Interviewer: A tyrosine on a strand is the lone aromatic residue at this site. What protein does it belong to?

Designer: A fibronectin type III domain-containing protein from Persicobacter, the target of a 65-residue minibinder with two helices. All structures and binding verdicts here are predictions, with no experiment behind them.

Interviewer: The target sequence is: MMFRKLYMLFFGLVLVSCSKNEDPCSLTTPLATPATAVSAGQFKANWNKVSGANAYHLQVAATDDFSAMAQDIDLLAGPTEVLNLEANQTYYYRVSASVNNGNPTPFSNVVSVTTRPDAPLAKEATAIMAKSFQAHWQKEAGIREYKLFISTSNDFSKPSAYLKNFAGIVVEGDAAMVSGLQPNQVYYYRVKAIGQAGESEFSENTIAVLTEPGQ

The starting binder, our first parent, is: RKRSRRSRALTIANGSNGFGPLIQILRQLLRRARRRGRDHFTPDEIPILAKVIAMLIEILRRRQQ

In silico complex, binder last:
Amino acid sequence: MMFRKLYMLFFGLVLVSCSKNEDPCSLTTPLATPATAVSAGQFKANWNKVSGANAYHLQVAATDDFSAMAQDIDLLAGPTEVLNLEANQTYYYRVSASVNNGNPTPFSNVVSVTTRPDAPLAKEATAIMAKSFQAHWQKEAGIREYKLFISTSNDFSKPSAYLKNFAGIVVEGDAAMVSGLQPNQVYYYRVKAIGQAGESEFSENTIAVLTEPGQ
Amino acid sequence: RKRSRRSRALTIANGSNGFGPLIQILRQLLRRARRRGRDHFTPDEIPILAKVIAMLIEILRRRQQ
Repeated sequence: MMFRKLYMLFFGLVLVSCSKNEDPCSLTTPLATPATAVSAGQFKANWNKVSGANAYHLQVAATDDFSAMAQDIDLLAGPTEVLNLEANQTYYYRVSASVNNGNPTPFSNVVSVTTRPDAPLAKEATAIMAKSFQAHWQKEAGIREYKLFISTSNDFSKPSAYLKNFAGIVVEGDAAMVSGLQPNQVYYYRVKAIGQAGESEFSENTIAVLTEPGQ
Repeated sequence: RKRSRRSRALTIANGSNGFGPLIQILRQLLRRARRRGRDHFTPDEIPILAKVIAMLIEILRRRQQ
């Protein structure tokens, strides 16, 4: 009679013991959704609110089978920020829901997310000549390509051969030969790292270079 | 070596205050003069110095606000 409201699903019927309190006995498995606010060291893990749940268990791993666990987090609610991650690294996350210390749901689907690379440190130029110099930056682990931005203004508002349409040039390694310049002219440069799934922020520093006089 | 986010403090101080690039230009002008055995700046270098000084003055003016 009163158990008519407990008849939920017939297929794959599960024994439900929810008459002991007012909490739902049958929770739906969470749906993990794409990460947001992705940076070099963190992202926001996202999932739906599960009706009746008051706790969540979030796993973050470097492998999609979760054998290389990075973090294992108990939460009262989500979504949540996942912090202290390595840059330019793919992570996977999944979440389960529960009521207090009750049996959790199965884990959600797996979401992949790749952190951005760290912003490189720009370094002083070498081999400064009248129409050329060699730009330098600190190599970031696992980064093969960088974007180099060069301008005659320190706010990068003026285009140059190396800042066409305000886009940088792609360079492999930790240095680049810059040529076709004017003598006795100040140039500024900054760099971004190109990672697996995105670019870093600009180098926080800018390098100024004064080319030699012509002659 | 651990350079990542902790080494940023020195980079931020150098880049974010705007003095870093201006000091680099001055240093390069001094190195140029030394290499050439000069104790002065040439007429072609004076406009560069003037611009650097003007930019330094502007940075200092903005910080007083």

Each step mutates the parent, the best binder so far. Would glutamine 24 to alanine with arginine 32 to aspartate help or hurt the interaction?

Designer: Hurt, badly, the prediction says. On the first helix, Gln24 hydrogen-bonds to the backbone of target Ala208, while Arg32 bonds to target Asn184 and Thr211 and lies against Leu210 and Pro213. The variant has no reliable placement, plausibly because both replacements are too short and aspartate repels target Glu212.

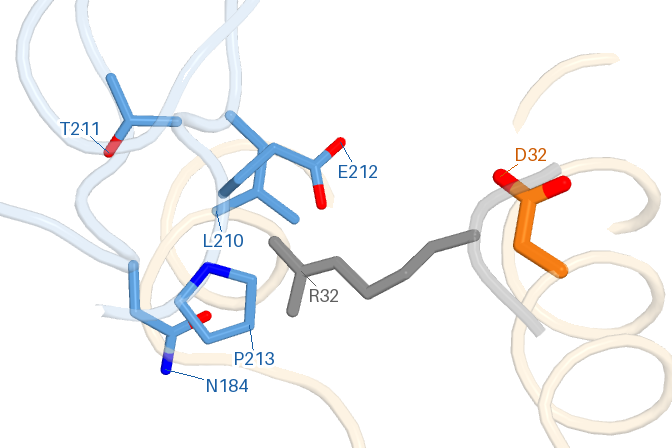
Arginine 32 (gray) to aspartate (orange), overlaid on the parent's pose, with target Asn184, Leu210 and Glu212 in blue. Dashes in these pictures mark polar contacts in a single prediction; some don't hold up in repeat predictions, and the text doesn't count them.

Interviewer: What verdict would you give proline 21 to alanine with isoleucine 25 to phenylalanine?

Designer: Unfavourable; predicted binding falls sharply. Binder Pro21 rests on target Tyr188 and Thr206, and binder Ile25 on target Val186, Tyr188 and Ala208. No convincing complex forms, perhaps because phenylalanine is too bulky for those strands.

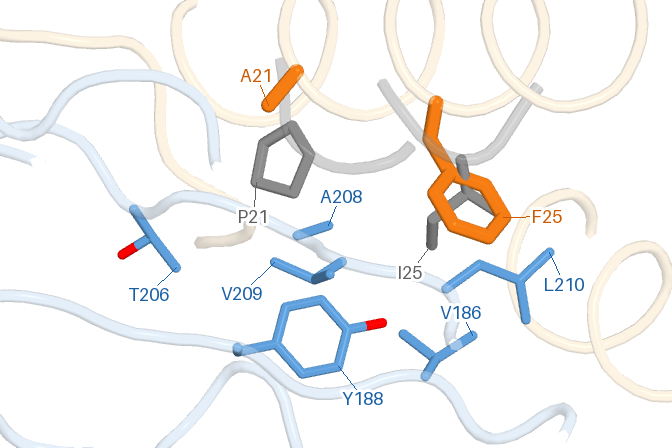
Isoleucine 25 to phenylalanine and proline 21 to alanine, overlaid near target Val186, Tyr188 and Thr206.

Interviewer: Should I expect aspartate 44 to glutamate with isoleucine 48 to methionine to leave binding intact, or change it?

Designer: Change it, for the worse, as modelled. On the second helix, position 44 loses its backbone hydrogen bond to target Asn184. Methionine reaches both target Leu210 and Asn184, apparently without compensating.

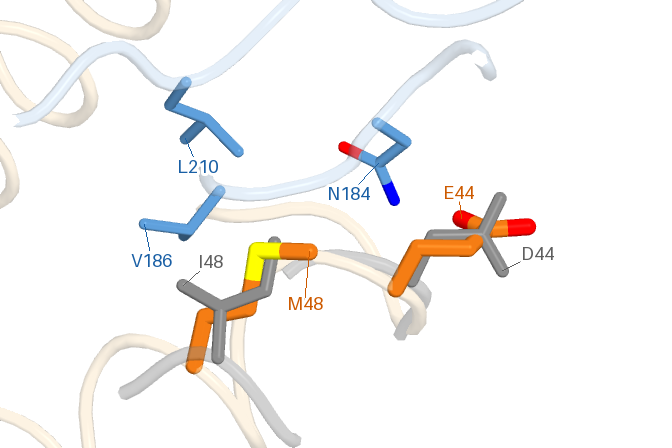
Isoleucine 48 to methionine and aspartate 44 to glutamate, beside target Asn184 and Leu210.

Interviewer: Does arginine 8 to lysine with isoleucine 25 to arginine make a weaker or stronger partner?

Designer: Much weaker, the prediction suggests, with no dependable pose. Binder Arg8 has no lasting contact to lose, so I suspect the cost of burying a charge against target Val186 and Tyr188.

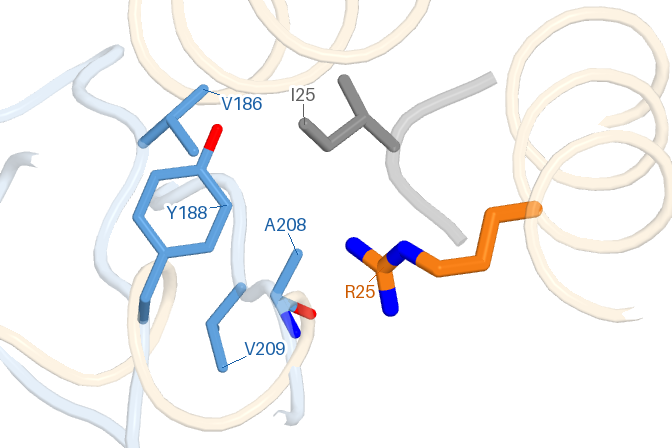
Isoleucine 25 to arginine, overlaid near target Val186 and Tyr188.

Interviewer: Rate proline 21 to glycine with isoleucine 48 to threonine as positive, negative or null for affinity.

Designer: Strongly negative in prediction, and the docking becomes uncertain. Glycine may loosen the helix, and threonine offers target Leu210 less hydrophobic surface; either could be responsible.

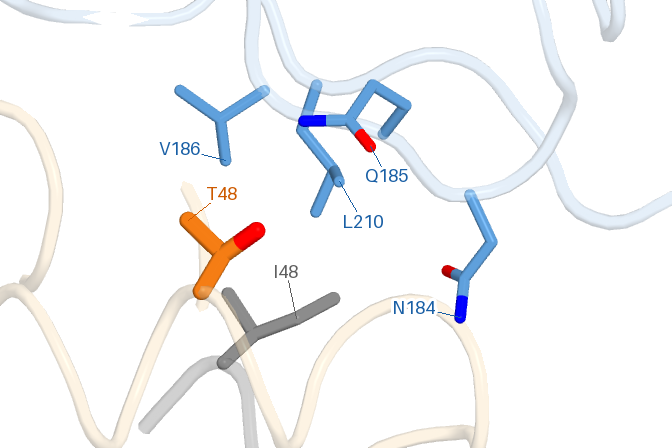
Isoleucine 48 to threonine, overlaid near target Asn184 and Leu210.

Interviewer: How would you classify asparagine 17 to alanine with isoleucine 25 to valine?

Designer: Affinity-enhancing, as computed, so both carry forward. Valine keeps only target Val186, binder Gln24 gains a hydrogen bond to the backbone of target Thr206, and position 17 has no steady contact either way. A smaller side chain may let the helix settle, though neither mutation is tested alone.

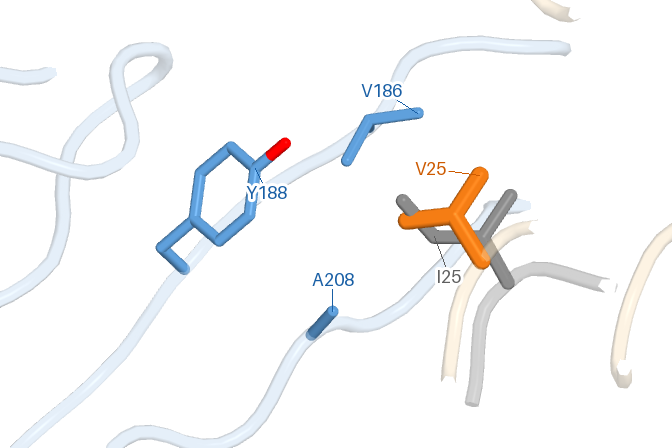
Isoleucine 25 to valine, beside target Val186, Tyr188 and Ala208.

Interviewer: Would proline 21 to tyrosine with leucine 29 to lysine help or hurt?

Designer: Hurt greatly, by prediction, leaving no trustworthy pose. Tyrosine may crowd target Tyr188, while lysine puts a charge where leucine covered target Leu210.

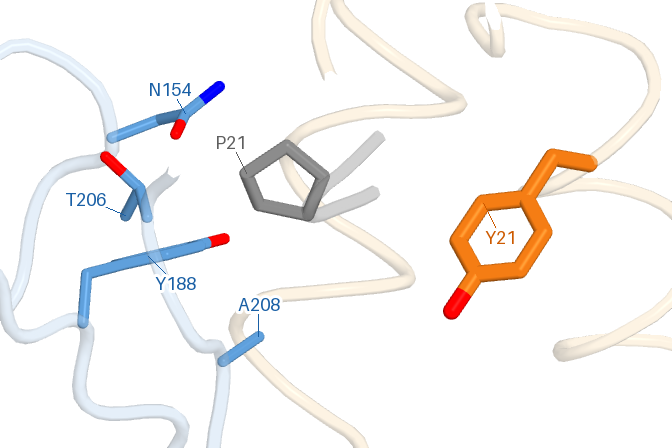
Proline 21 to tyrosine, overlaid near target Tyr188 and Thr206.

Interviewer: Your verdict on serine 4 to asparagine with methionine 55 to glutamate?

Designer: Favourable; predicted binding goes up, and both join the parent. The contacts don't explain it: binder position 4 stays free, and position 55 only grazes target Asn154 before and after.

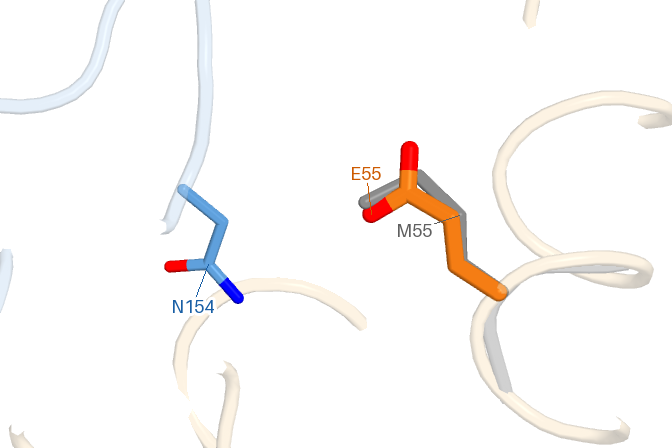
Methionine 55 to glutamate, beside target Asn154.

Interviewer: Should leucine 10 to arginine with isoleucine 12 to leucine change binding?

Designer: Expect it to stay about intact. Neither position holds the target in this parent or the variant, although binder Arg8 slips off target Glu204. The parent stays.

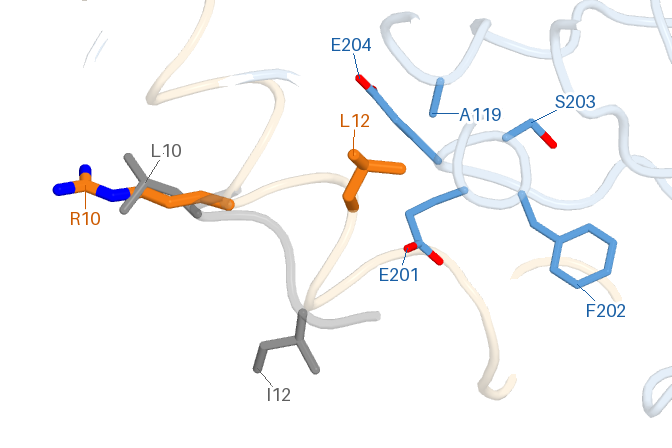
Isoleucine 12 to leucine and leucine 10 to arginine, overlaid near target Ala119 and Glu204.

Interviewer: Is the partner weaker or stronger with leucine 29 to isoleucine and arginine 32 to valine?

Designer: Far weaker, as modelled, with no settled placement. Both original residues cover target Leu210. Valine cannot make arginine's hydrogen bonds, and two beta-branched replacements may also strain the helix.

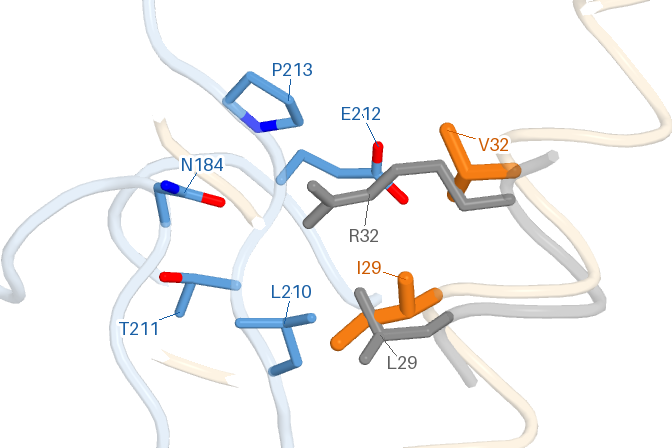
Arginine 32 to valine and leucine 29 to isoleucine, near target Asn184, Leu210 and Pro213.

Interviewer: How do you rate leucine 22 to alanine with arginine 38 to alanine?

Designer: Negative for predicted affinity. Binder Leu22 loses its faint touch on target Asn154 and Tyr188, and binder Arg38 has no steady partner. Contacts elsewhere disappear, including binder Arg36's salt bridge to target Glu212, so the effect may be indirect.

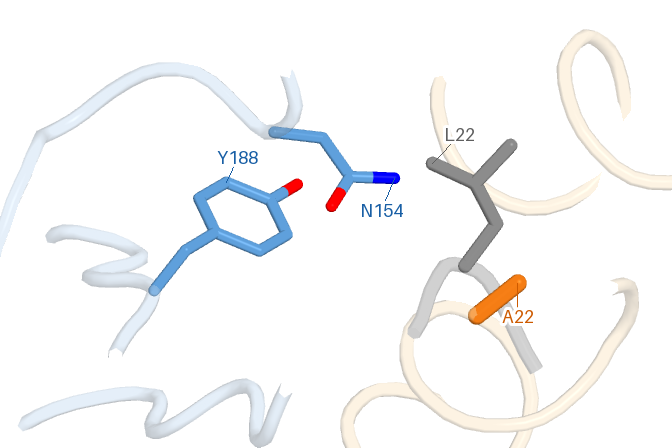
Leucine 22 to alanine, beside target Asn154 and Tyr188.

Interviewer: Classify arginine 8 to glutamate with proline 21 to alanine.

Designer: Neutral in prediction, so neither is kept. Position 8 releases target Glu204. Alanine loses target Asn154 but retains Tyr188 and Thr206, while binder Gln24 and Val25 gain contact with target Ile207 and Tyr188, respectively. That tolerance points to phenylalanine as the trouble in the earlier pairing.

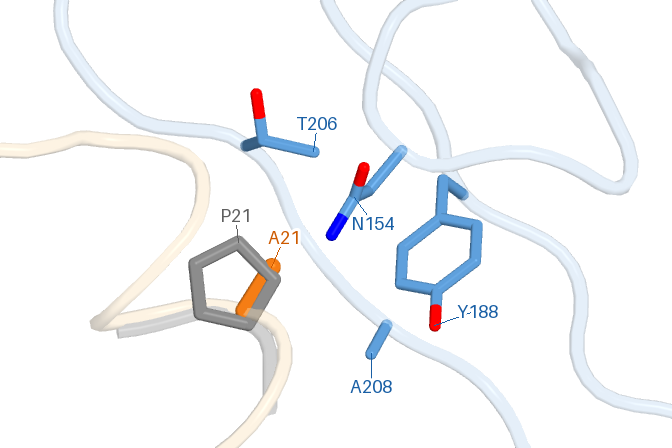
Proline 21 to alanine, beside target Asn154, Tyr188 and Thr206.

Interviewer: Would valine 25 to phenylalanine with isoleucine 48 to phenylalanine help or hurt?

Designer: Hurt severely, the prediction indicates, and no clear pose emerges. The parent's side chains meet target Val186 and Asn184, where rings probably lack room.

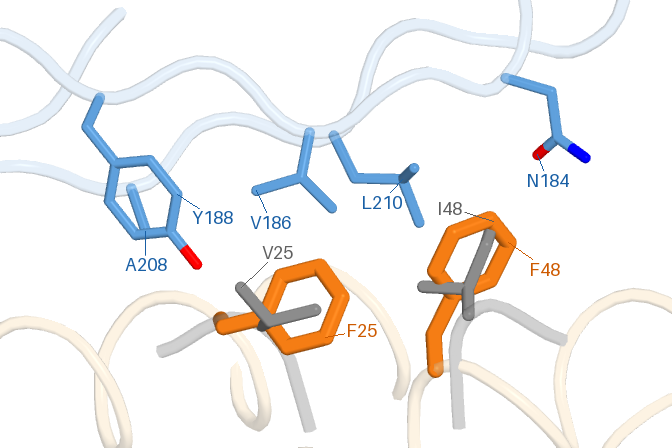
Valine 25 and isoleucine 48 to phenylalanine, near target Asn184, Val186 and Tyr188.

Interviewer: What is the verdict on arginine 5 to alanine with aspartate 44 to asparagine?

Designer: Unfavourable; computed binding goes down. Binder Arg5, in a loop, gives up packing against target Ala40 and Gly41, a hydrogen bond to Leu85 and a salt bridge to Asp118, which binder Arg1 takes over. Position 44 keeps its backbone bond, making the lost arginine the likelier cause.

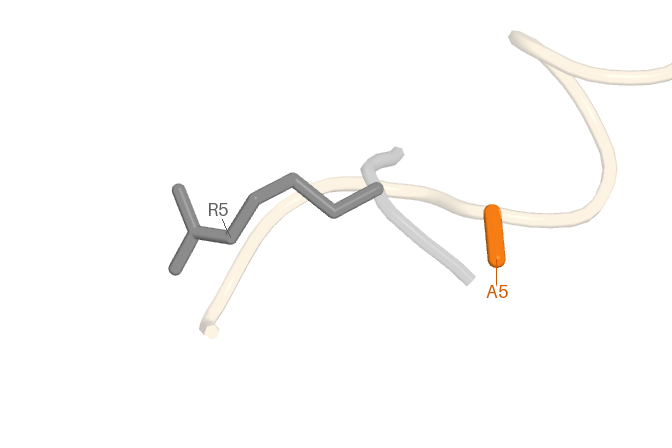
Arginine 5 to alanine, overlaid, with no target residue close enough to draw.

Interviewer: Should glycine 18 to alanine with proline 21 to alanine leave binding intact, or change it?

Designer: Change it, for the better, in prediction, and both are kept. Binder Gln24 and Val25 again gain target Ile207 and Tyr188, and binder Glu55 now hydrogen-bonds to target Asn154, which position 18 still only brushes. Alanines may steady the helix better than glycine and proline, but their shares can't be separated.

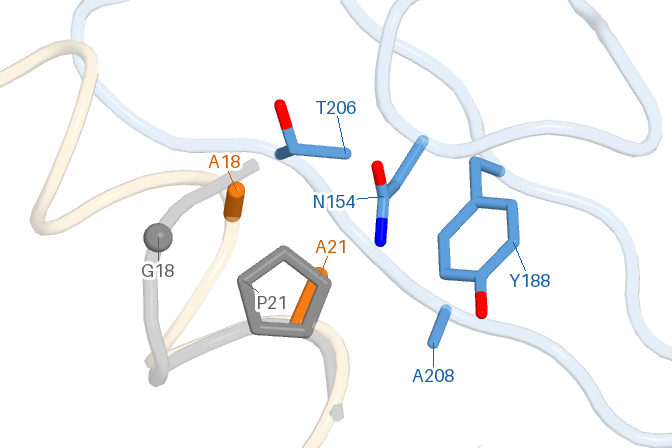
Proline 21 and glycine 18 to alanine, beside target Asn154, Tyr188 and Thr206.

Interviewer: Is the partner weaker or stronger with alanine 9 to glutamine and arginine 62 to lysine?

Designer: Apparently neither, as modelled. Neither position engages the target before or after, and the parent stands.

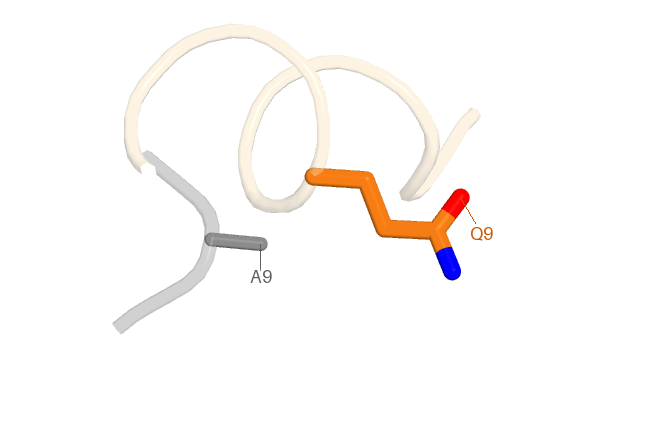
Alanine 9 to glutamine, overlaid, with no target residue in drawing range.

Interviewer: Rate arginine 3 to lysine with alanine 13 to leucine.

Designer: Null, most likely, for predicted affinity, so neither is adopted. Binder Arg3's salt bridge to target Glu140 disappears, suggesting it is dispensable, and position 13 remains out of contact.

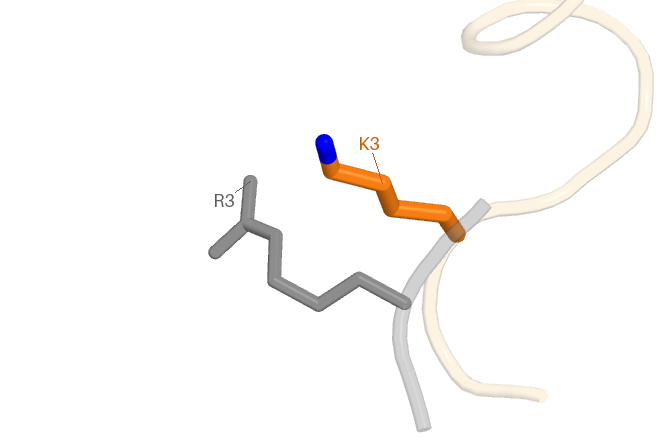
Arginine 3 to lysine, overlaid, with no target residue near enough to show.

Interviewer: Classify lysine 2 to isoleucine with alanine 17 to leucine.

Designer: Strongly affinity-reducing, as computed. Binder Lys2 loses a glancing contact with target Asn84. Binder Ala17 by now rests on target Asn205, and leucine reaches Glu204 too. A large hydrophobic group may suit that polar loop poorly, but the contacts hardly explain such a drop.

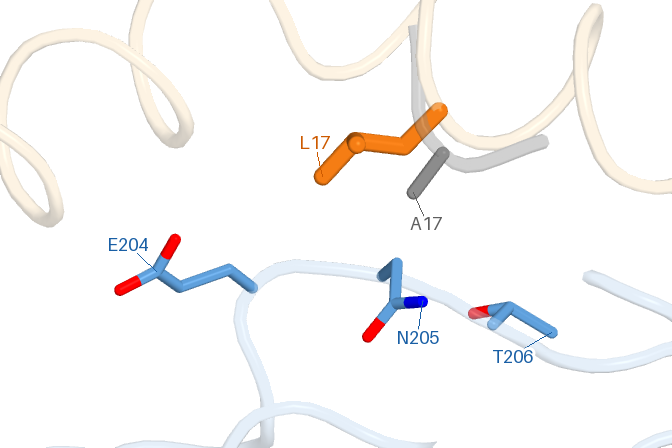
Alanine 17 to leucine, beside target Glu204, Asn205 and Thr206.

Interviewer: Which design comes out best overall?

Designer: The one combining serine 4 to asparagine, isoleucine 25 to valine, methionine 55 to glutamate, and alanines at 17, 18 and 21. It is predicted to bind far better than the start, with a confidently modelled interface.

Its sequence is: RKRNRRSRALTIANGSAAFGALIQVLRQLLRRARRRGRDHFTPDEIPILAKVIAELIEILRRRQQ

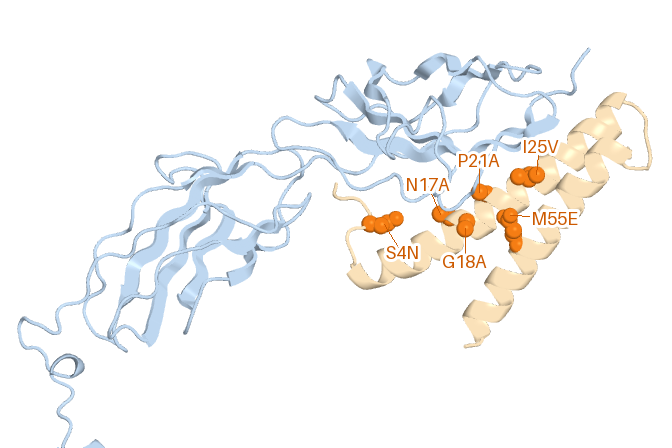
The final complex, with the target pale blue, the binder pale orange and the changed side chains as orange spheres.

Interviewer: So what does this target want from a binder?

Designer: The predictions favour a helix lying along its strands, with small side chains, binder Ala21 and Val25, over target Tyr188 and Val186, and alanines at binder positions 17 and 18. Binder Gln24 and Gln28 hydrogen-bond to the target's backbone, though Gln28 is never varied. Binder Leu29 and the long, hydrogen-bonding Arg32 cover target Leu210, while binder Arg35 and Arg36 pair with target Glu212. From the second helix, Asp44 and Ile48 meet target Asn184, and Glu55 meets target Asn154.

They also favour keeping binder Arg5 and Leu22, and avoiding aromatic rings at 21, 25 and 48, positive charge at 25 and 29, bulk at 17 and short side chains at 32. Because the mutations come in pairs, each of those preferences remains an inference.